The target is a cadherin-like beta sandwich domain-containing protein from the Telluria group.

Target sequence: MTIVNTHYFNVPVRVFELTTPTYKAYYDYPVVNSTYPKSVIVYELTEAPAGVTFGSVEVTPAGAPFVSSIAAGGRLIILADTDSQSTTEKTYQVAITLTTPTGSVRIDPQIINSPIRR

Starting nanobody, numbered sequentially along its chain: QVQLVESGGGSVQAGGSLRLSCAASGNTRRLTAMGWFRQGPGKEREGVASIKIHSGRTYYTDSVKGRFTISQDNAKNTIYLQMNSLKPEDTAMYFCAGLFGGNYDRLNPILWDYWGRGTQVTVSS

Predicted complex (target, then binder):
Amino acid sequence: MTIVNTHYFNVPVRVFELTTPTYKAYYDYPVVNSTYPKSVIVYELTEAPAGVTFGSVEVTPAGAPFVSSIAAGGRLIILADTDSQSTTEKTYQVAITLTTPTGSVRIDPQIINSPIRR
Amino acid sequence: QVQLVESGGGSVQAGGSLRLSCAASGNTRRLTAMGWFRQGPGKEREGVASIKIHSGRTYYTDSVKGRFTISQDNAKNTIYLQMNSLKPEDTAMYFCAGLFGGNYDRLNPILWDYWGRGTQVTVSS
């Protein structure tokens, strides 16, 4: 069995309510360049109004080599890159929906660039 | 800290064209979108056009579709607004804006983080 060091990217997400039901969200890293095989991207909800959590996540285009989960009561999204030997440059979009007291709110996708790896 | 500087405004007869430019400087790597907004006499500021910097995807308000084109030069951190077939109702102060983060509403001025000082566009009949 070969142990491979997993590389972690932490993407803090901060959310503020401007006027109901309008929210402003910030990614500290709106683009992540994943140059490591077997990377994990962790989205952490570091500031948010009461009742706001991560609700869902979708990676596009379809068939993207990621496994996703929502953890810590909706304060974390964990996105594991399963492509360790890519020979092509690819760009993925991570579409996140928040759960709020007044309903679901979509925020613009975070970008993952997966350059050619050696 | 991001600074936005507009240029290219002026006066033109109806049916004419103008090209606006907006150069971004400072800590620009965190910008996810740039856009153009306008405020006419006695009106609220409204979104005109925006562009997602990384994908190049564009958005337009209905009243300018087919007449205005937003574009970018990523090497210069600059966006442009090509305004054709101008009408008197296009008269406004035009503002460049920059966006951090992942807001979904692409033309809502309340969501945008950085603003230029504006450049006046006047269209006479």
């Amino acid at each position: 069995m070969t142990i491979v060091n997993t590389h972690y990217f932490n993407v803090p997400v901060r959310v503020f309510e401007l006027t109901t039901p309008t929210y402003k969200a910030y990614y500290d890293y709106p683009v992540v360049n994943s140059t490591y095989p077997k990377s994990v991207i962790v989205y952490e909800l570091t500031e948010a109004p009461a009742g706001v959590t991560f609700g869902s996540v979708e990676v596009t285009p379809a068939g993207a080599p990621f496994v996703s989960s929502i953890a810590a009561g909706g304060r974390l999204i964990i996105l594991a890159d399963t492509d360790s030997q890519s020979t092509t440059e690819k760009t993925y979009q991570v579409a996140i929906t928040l759960t709020t007291p007044t309903g679901s709110v979509r925020i613009d996708p975070q970008i993952i660039n997966s350059p050619i790896r050696r | 800290q991001v600074q936005l500087v507009e240029s290219g405004g002026g006066s033109v007869q109806a049916g004419g064209s103008l090209r606006l430019s907006c150069a971004a400087s400072g800590n620009t790597r965190r910008l996810t979108a740039m856009g153009w907004f306008r405020q006419g006499p006695g009106k609220e500021r409204e979104g005109v056009a925006s562009i997602k910097i990384h994908s190049g995807r564009t958005y337009y308000t209905d009243s300018v579709k087919g007449r205005f084109t937003i574009s970018q030069d990523n090497a210069k951190n600059t966006i442009y607004l090509q305004m054709n077939s101008l009408k008197p109702e296009d008269t406004a102060m035009y503002f460049c804006a920059g966006l951090f983060g992942g807001n979904y509403d692409r033309l809502n001025p309340i969501l945008w983080d950085y603003w230029g000082r504006g450049t006046q566009v006047t269209v006479s009949s």

Every structure and every effect on binding below is a computed estimate, and none has been measured.

Hypothetically, would N103→Y/Y104→K/N108→S make this binder worse or better at binding the target?

Prediction: Worse. These mutations in the binder's CDR3 loop move an aromatic ring along by one position, add a positive charge and shorten a polar side chain. Neither sequence can be placed reliably on the target, so contacts cannot explain the decline. The starting nanobody remains the working design, on which each mutant is built until one improves on it.

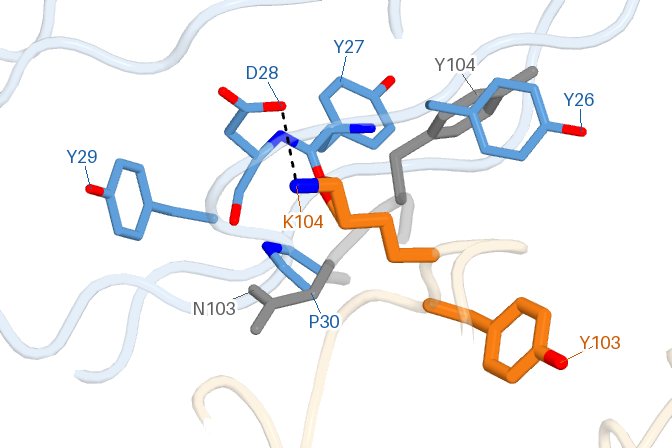
N103→Y/Y104→K near target Y26, Y27 and D28, with the old binder laid onto the new pose, old side chains gray, new ones orange and target residues blue. Each close-up shows one of several predicted models, with close polar atoms joined by dashes; the text follows the consensus of the predictions, so the two can differ.

Does G101→E/I110→L/L111→Y/D113→S weaken or strengthen binding to the target?

Prediction: It weakens binding. CDR3 trades a flexible glycine for an acid, loses another acid and has its hydrophobic side chains reshaped. The binding position stays uncertain, and the mutations are dropped.

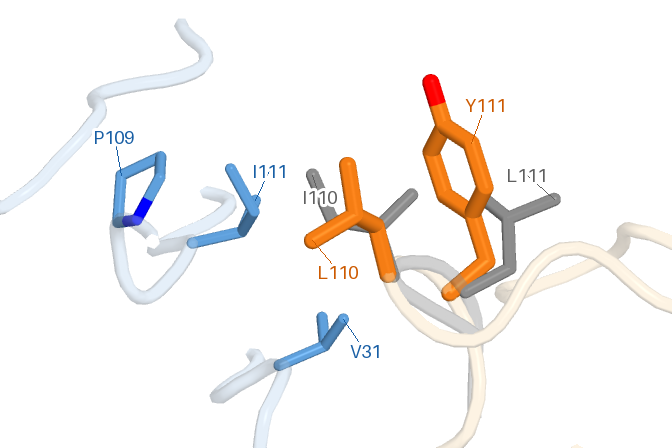
I110→L/L111→Y near target V31, P109 and I111, with the old binder laid onto the new pose.

Would the G102→D/Y104→T mutant hurt the binder's grip on the target?

Prediction: Yes, it would loosen it. Aspartate restricts the CDR3 backbone more than glycine does, and threonine offers much less surface than tyrosine. Without a dependable model of the complex, neither can be singled out.

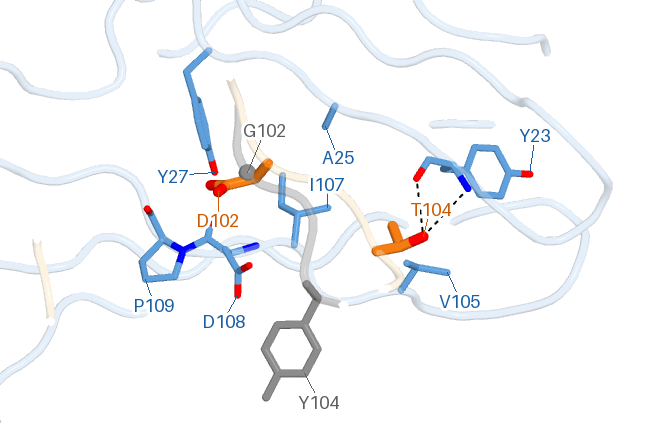
G102→D/Y104→T with target A25, Y27, I107 and D108.

Is the N108→D/L111→A mutant going to bind the target worse?

Prediction: Yes, worse. CDR3 gains a negative charge and gives up most of a hydrophobic side chain. No clear binding mode emerges to show which matters.

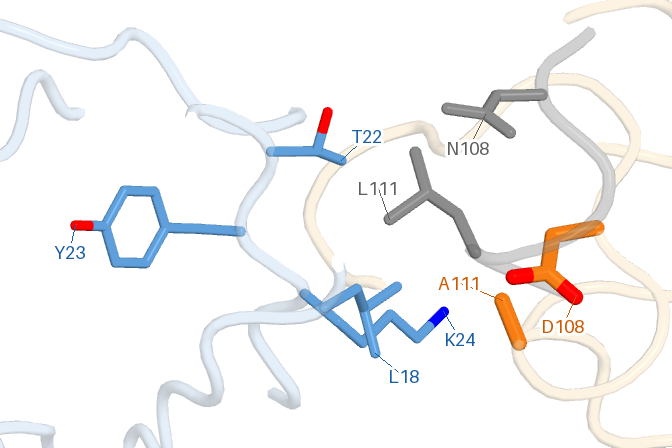
N108→D/L111→A with target L18, T22, Y23 and K24.

If we introduce H54→N, should we expect the binder to improve?

Prediction: No, expect a decline. A small amide replaces the histidine ring in the binder's CDR2. That swap alone is unfavorable in the starting sequence, though the interface is too uncertain to say why.

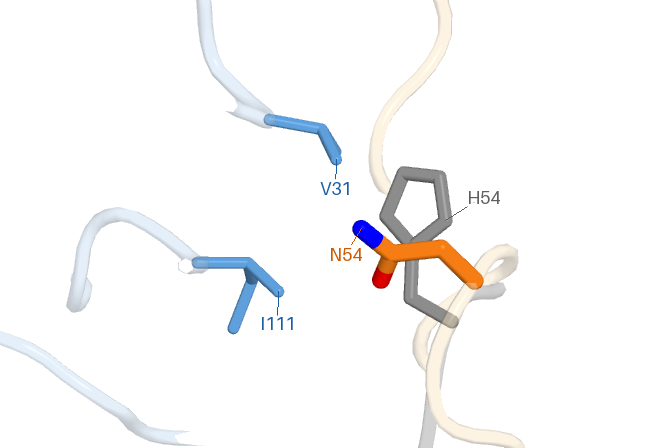
H54→N with target V31 and I111.

Would K52→E/N103→R/Y104→N make the nanobody a worse binder or a better one?

Prediction: A worse one. The mutant reverses a charge in CDR2, while CDR3 gains an arginine and loses an aromatic ring. Again there are no trustworthy contacts to compare.

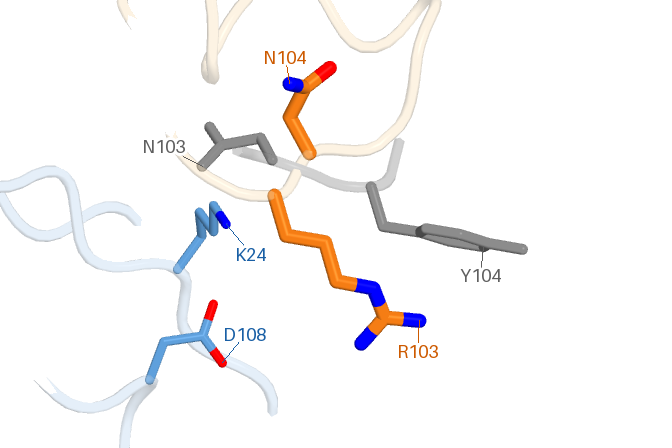
N103→R/Y104→N near target K24 and D108, with the old binder laid onto the new pose.

Does G101→T/Y104→N strengthen binding or weaken it?

Prediction: It weakens it. A branched threonine replaces glycine and an amide replaces tyrosine, but where CDR3 meets the target is unresolved. The working design is still the starting sequence.

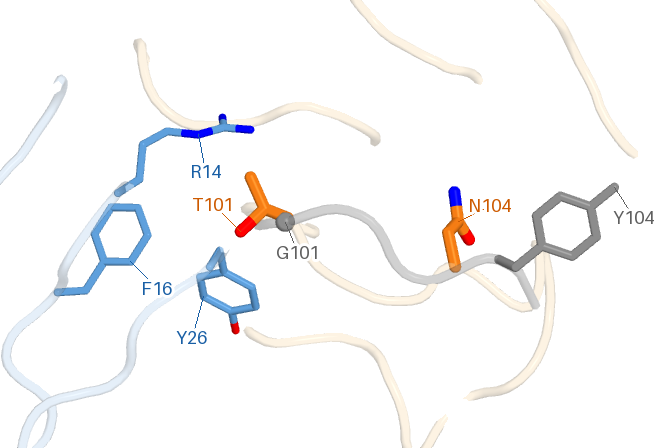
G101→T/Y104→N near target R14, F16 and Y26, with the old binder laid onto the new pose.

Would T32→I/H54→N/G102→D hurt the binder's hold on the target?

Prediction: No, it would improve it, and the nanobody now settles into a credible position. In CDR1, I32 rests against target Y27, while CDR2's N54 lies against target V31 and Q110. Binder D102 forms a backbone-to-backbone hydrogen bond with target A25 and packs against target A25, Y27 and I107. It also hydrogen-bonds to target Y27 and the backbone of target D108, despite that residue's like charge.

These bonds plausibly anchor CDR3, but the mutations arrive together and share the credit. This mutant becomes the working design.

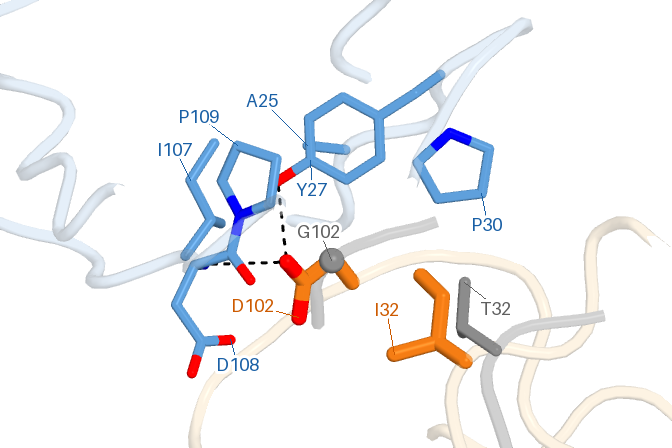
T32→I/G102→D with target A25, Y27, P30, I107 and D108.

Is the Y104→L mutant going to bind less well?

Prediction: No, far better. Binder Y104 packs against target R106, and their backbones share a hydrogen bond. Leucine preserves both interactions and extends the packing to target I107 and D108. A compact, branched side chain seems to fit this stretch better than a long aromatic one. L104 is carried forward.

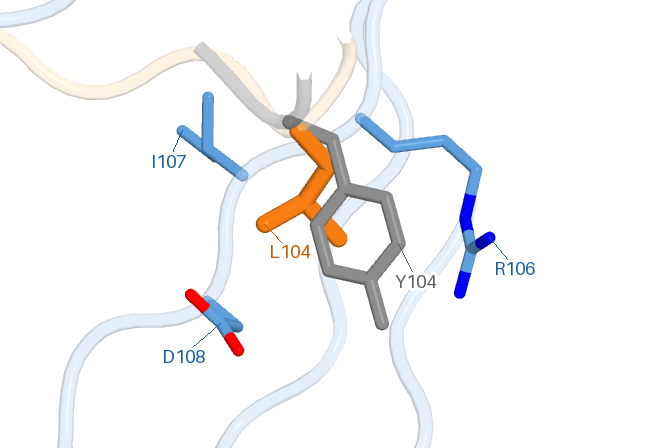
Y104→L with target R106, I107 and D108.

If we introduce G101→S/L111→Y, should we expect an improvement?

Prediction: No, expect a steep decline. In the working design, G101 grazes target K24, A25 and Y26. Binder L111 packs against target T22 and K24 and hydrogen-bonds to the latter through its backbone. The mutant has no reliable placement. Both replacements add bulk, so crowding is a possible cause, and neither is kept.

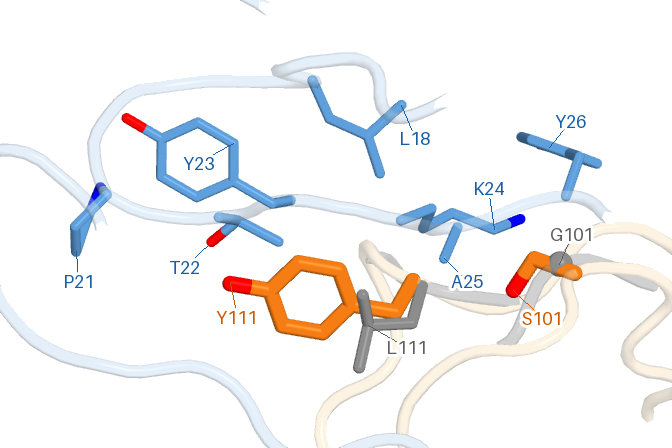
G101→S/L111→Y laid onto the earlier design's pose, near target T22, K24, A25 and Y26.

Hypothetically, would I110→V make binding worse or better?

Prediction: Neither. The binder's I110, in CDR3, only brushes target L18, T19 and T22, and the shorter valine does the same. Such light contact may explain why losing a carbon matters so little. The working design keeps isoleucine.

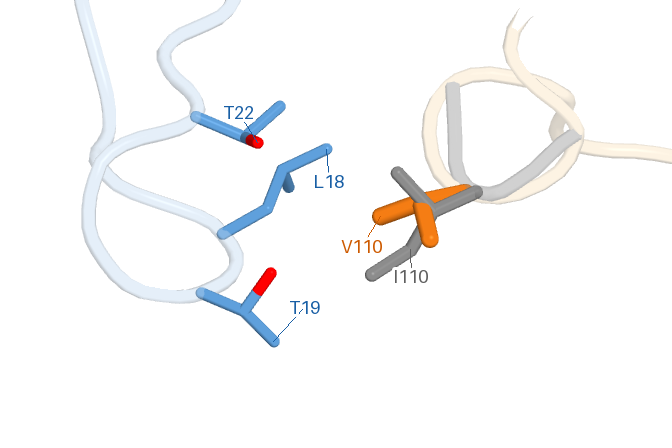
I110→V with target L18, T19 and T22.

Does K52→G/D102→G weaken or strengthen binding?

Prediction: It weakens it greatly. Binder K52 makes a salt bridge with target D108 and hydrogen-bonds to that residue's backbone and to target Q93. Glycine there makes no lasting contact. At binder position 102, glycine retains only the backbone bond to target A25. Elsewhere, packing against target D108 is gained by binder I32 and lost by binder L104.

Dismantling the polar network around target D108 is the likely cause, though each mutation's share is unknown. The mutant is set aside.

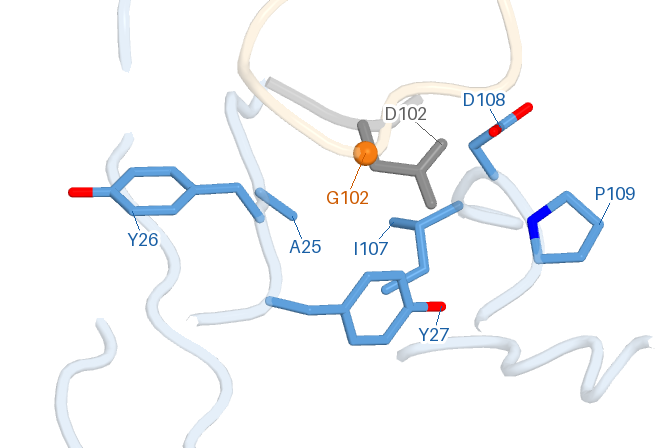
D102→G with target A25, Y27, I107 and D108.

Would the N54→H/D102→G/L104→S mutant hurt the binder's grip?

Prediction: Yes, severely, and the complex is no longer well defined. Binder N54 has only glancing contact with target V31 and Q110 in the working design. By contrast, binder D102 and L104 between them engage target A25, Y27 and R106 through D108. Trimming those CDR3 side chains is the likelier explanation, and the working design stands.

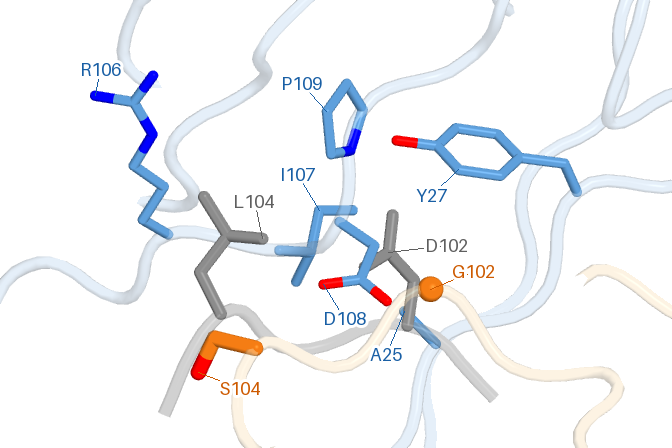
D102→G/L104→S with target A25, Y27, R106, I107 and D108.

Is N54→H/F100→A/L104→T/I110→V going to make the nanobody bind worse?

Prediction: No, better. Binder T104 keeps leucine's backbone bond and packing along target R106 to D108, and adds a hydrogen bond to the backbone of target R106. Threonine may suit this spot because it combines a branched shape with a hydroxyl. Binder H54 also sits more firmly against target V31.

Other contacts shrink. Binder F100 packs against target Y26, whereas A100 just skims target A25 and Y26. Binder V110 brushes only target L18, and binder D102 stops packing against target A25.

No single mutation can claim the gain, and all enter the working design. It now contains D102 and T104, a pair that fares worse in the starting sequence, so context evidently matters.

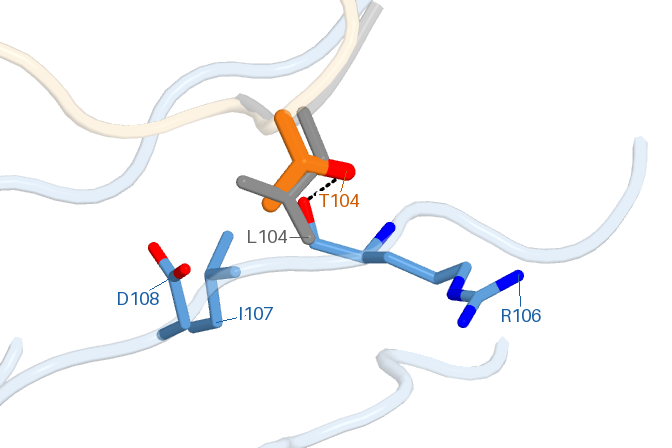
L104→T with target R106, I107 and D108.

If we introduce N103→W, should the binder improve?

Prediction: No, expect a large decline. Binder N103 hydrogen-bonds to the backbone of target Y23, and with tryptophan there the nanobody has no convincing position. The large ring probably cannot reproduce that bond or find room between its closely engaged CDR3 neighbors. Asparagine stays.

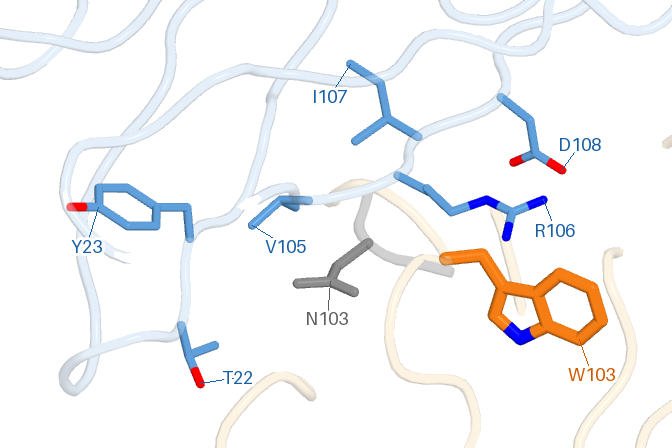
N103→W laid onto the earlier design's pose, near target T22, Y23, V105 and I107.

Would L99→I/G101→D/D102→N/L111→F leave this binder worse or better at binding?

Prediction: Much worse, with its placement now uncertain. In the working design, L99 has no persistent target contact, G101 lies lightly along target K24 to Y26, D102 bonds to target A25, Y27 and D108, and L111 leans on target K24.

Asparagine at binder position 102 removes the like charge beside target D108, but any benefit fails to rescue this combination. As with G101→S/L111→Y, enlarging binder positions 101 and 111 may disturb the loop's fit. None of these mutations is retained.

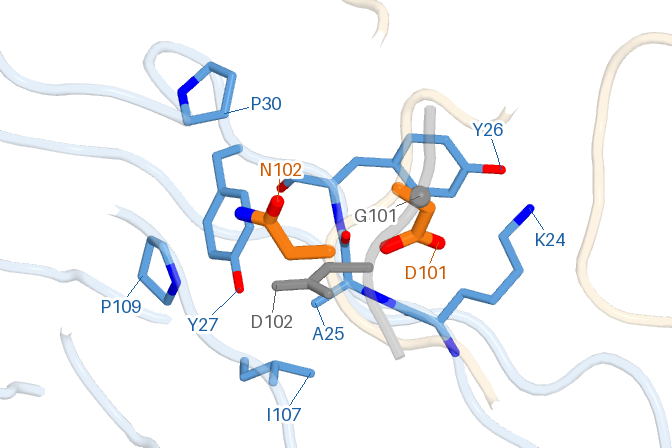
G101→D/D102→N laid onto the earlier design's pose, near target K24, A25, Y26 and Y27.

Does I32→L/T104→R strengthen or weaken binding to the target?

Prediction: It weakens it sharply. In the working design, I32 now rests on target P30, and T104 fits along target R106 to D108. The mutant yields no dependable complex. Arginine is long, lacks threonine's hydroxyl and could be repelled by target R106, although the altered branching at binder position 32 may also contribute. Both mutations are discarded.

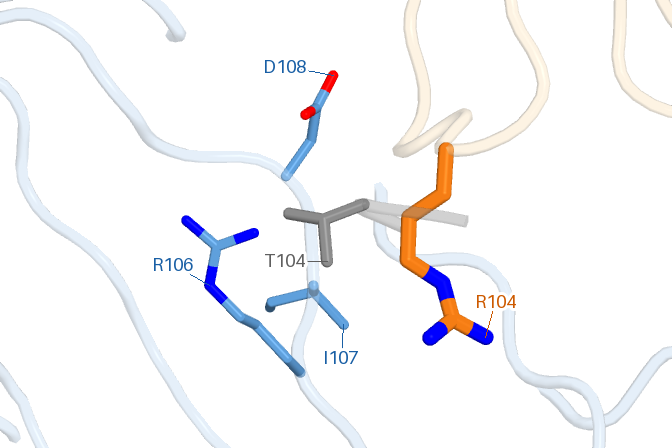
T104→R with target R106, I107 and D108.

Would the H54→V/L99→M mutant loosen the binder's grip on the target?

Prediction: No, it would tighten it. Binder H54 packs against target V31, whereas valine meets target I112. Its CDR2 neighbors I53 and S55 gain hydrogen bonds from their backbones to target Q110, and binder A100 now packs against target Y26.

A small hydrophobic residue may let CDR2 settle closer to the target strand. Neither leucine nor methionine at binder position 99 touches the target consistently, but an indirect effect on CDR3 cannot be excluded. Both mutations are kept.

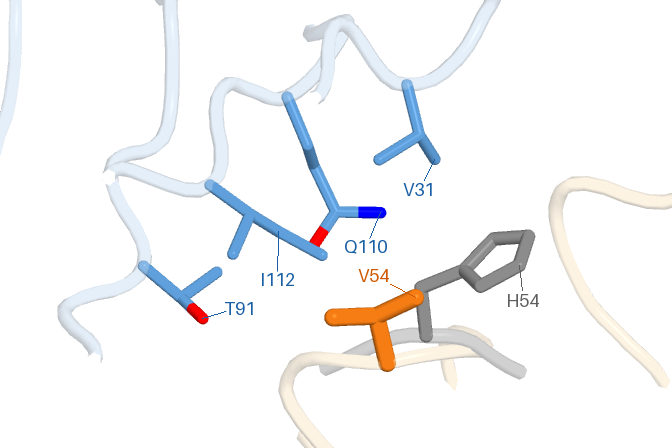
H54→V with target V31, T91, Q110 and I112.

This last mutant is the best design overall and is predicted to bind far better than the starting nanobody. It carries T32→I/H54→V/L99→M/F100→A/G102→D/Y104→T/I110→V, and its interface is modelled with confidence.

Final sequence: QVQLVESGGGSVQAGGSLRLSCAASGNTRRLIAMGWFRQGPGKEREGVASIKIVSGRTYYTDSVKGRFTISQDNAKNTIYLQMNSLKPEDTAMYFCAGMAGDNTDRLNPVLWDYWGRGTQVTVSS

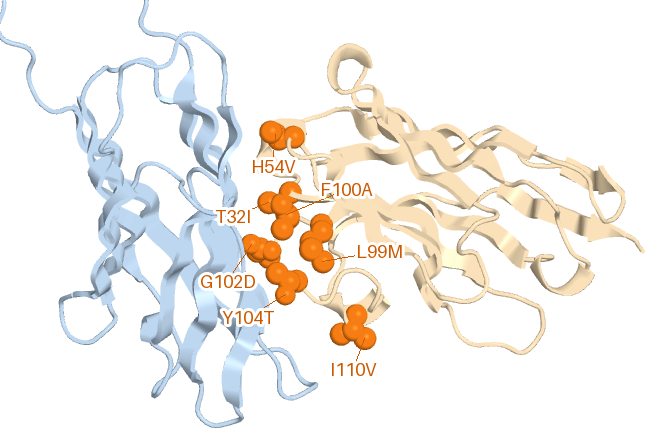
The whole final complex, with the target pale blue, the binder pale orange and side chains that differ from the start as orange spheres.

The predictions favor a binder whose CDR3 hydrogen-bonds to the backbone of the target's strands at A25 and R106, using compact side chains. Binder positions 102 to 104 form this core. Aspartate suits 102, where it also engages target Y27, I107 and the D108 backbone. Asparagine suits 103, bonding to target T22 and Y23. Position 104 favors a modest, branched residue such as threonine or leucine.

Around the core, the modelled interface pairs opposite charges. Binder K52 and R106 form salt bridges with target D108, and binder D113 forms one with target K24 while also contacting target Y26. Aliphatic side chains supply the surrounding packing: binder I32 on target P30, binder V54 on target I112, binder A100 on target Y26 and binder L111 on target K24. The CDR2 backbone holds target Q110, and binder position 110 accepts either isoleucine or valine.

On the binder, the predictions argue against tryptophan at 103, tyrosine or a long positive side chain at 104, stripping the side chains from K52 and D102, and enlarging G101 while making L111 aromatic. Only the warnings about tryptophan at 103 and tyrosine at 104 rest on single mutations, so the others are best read as cautions about combinations.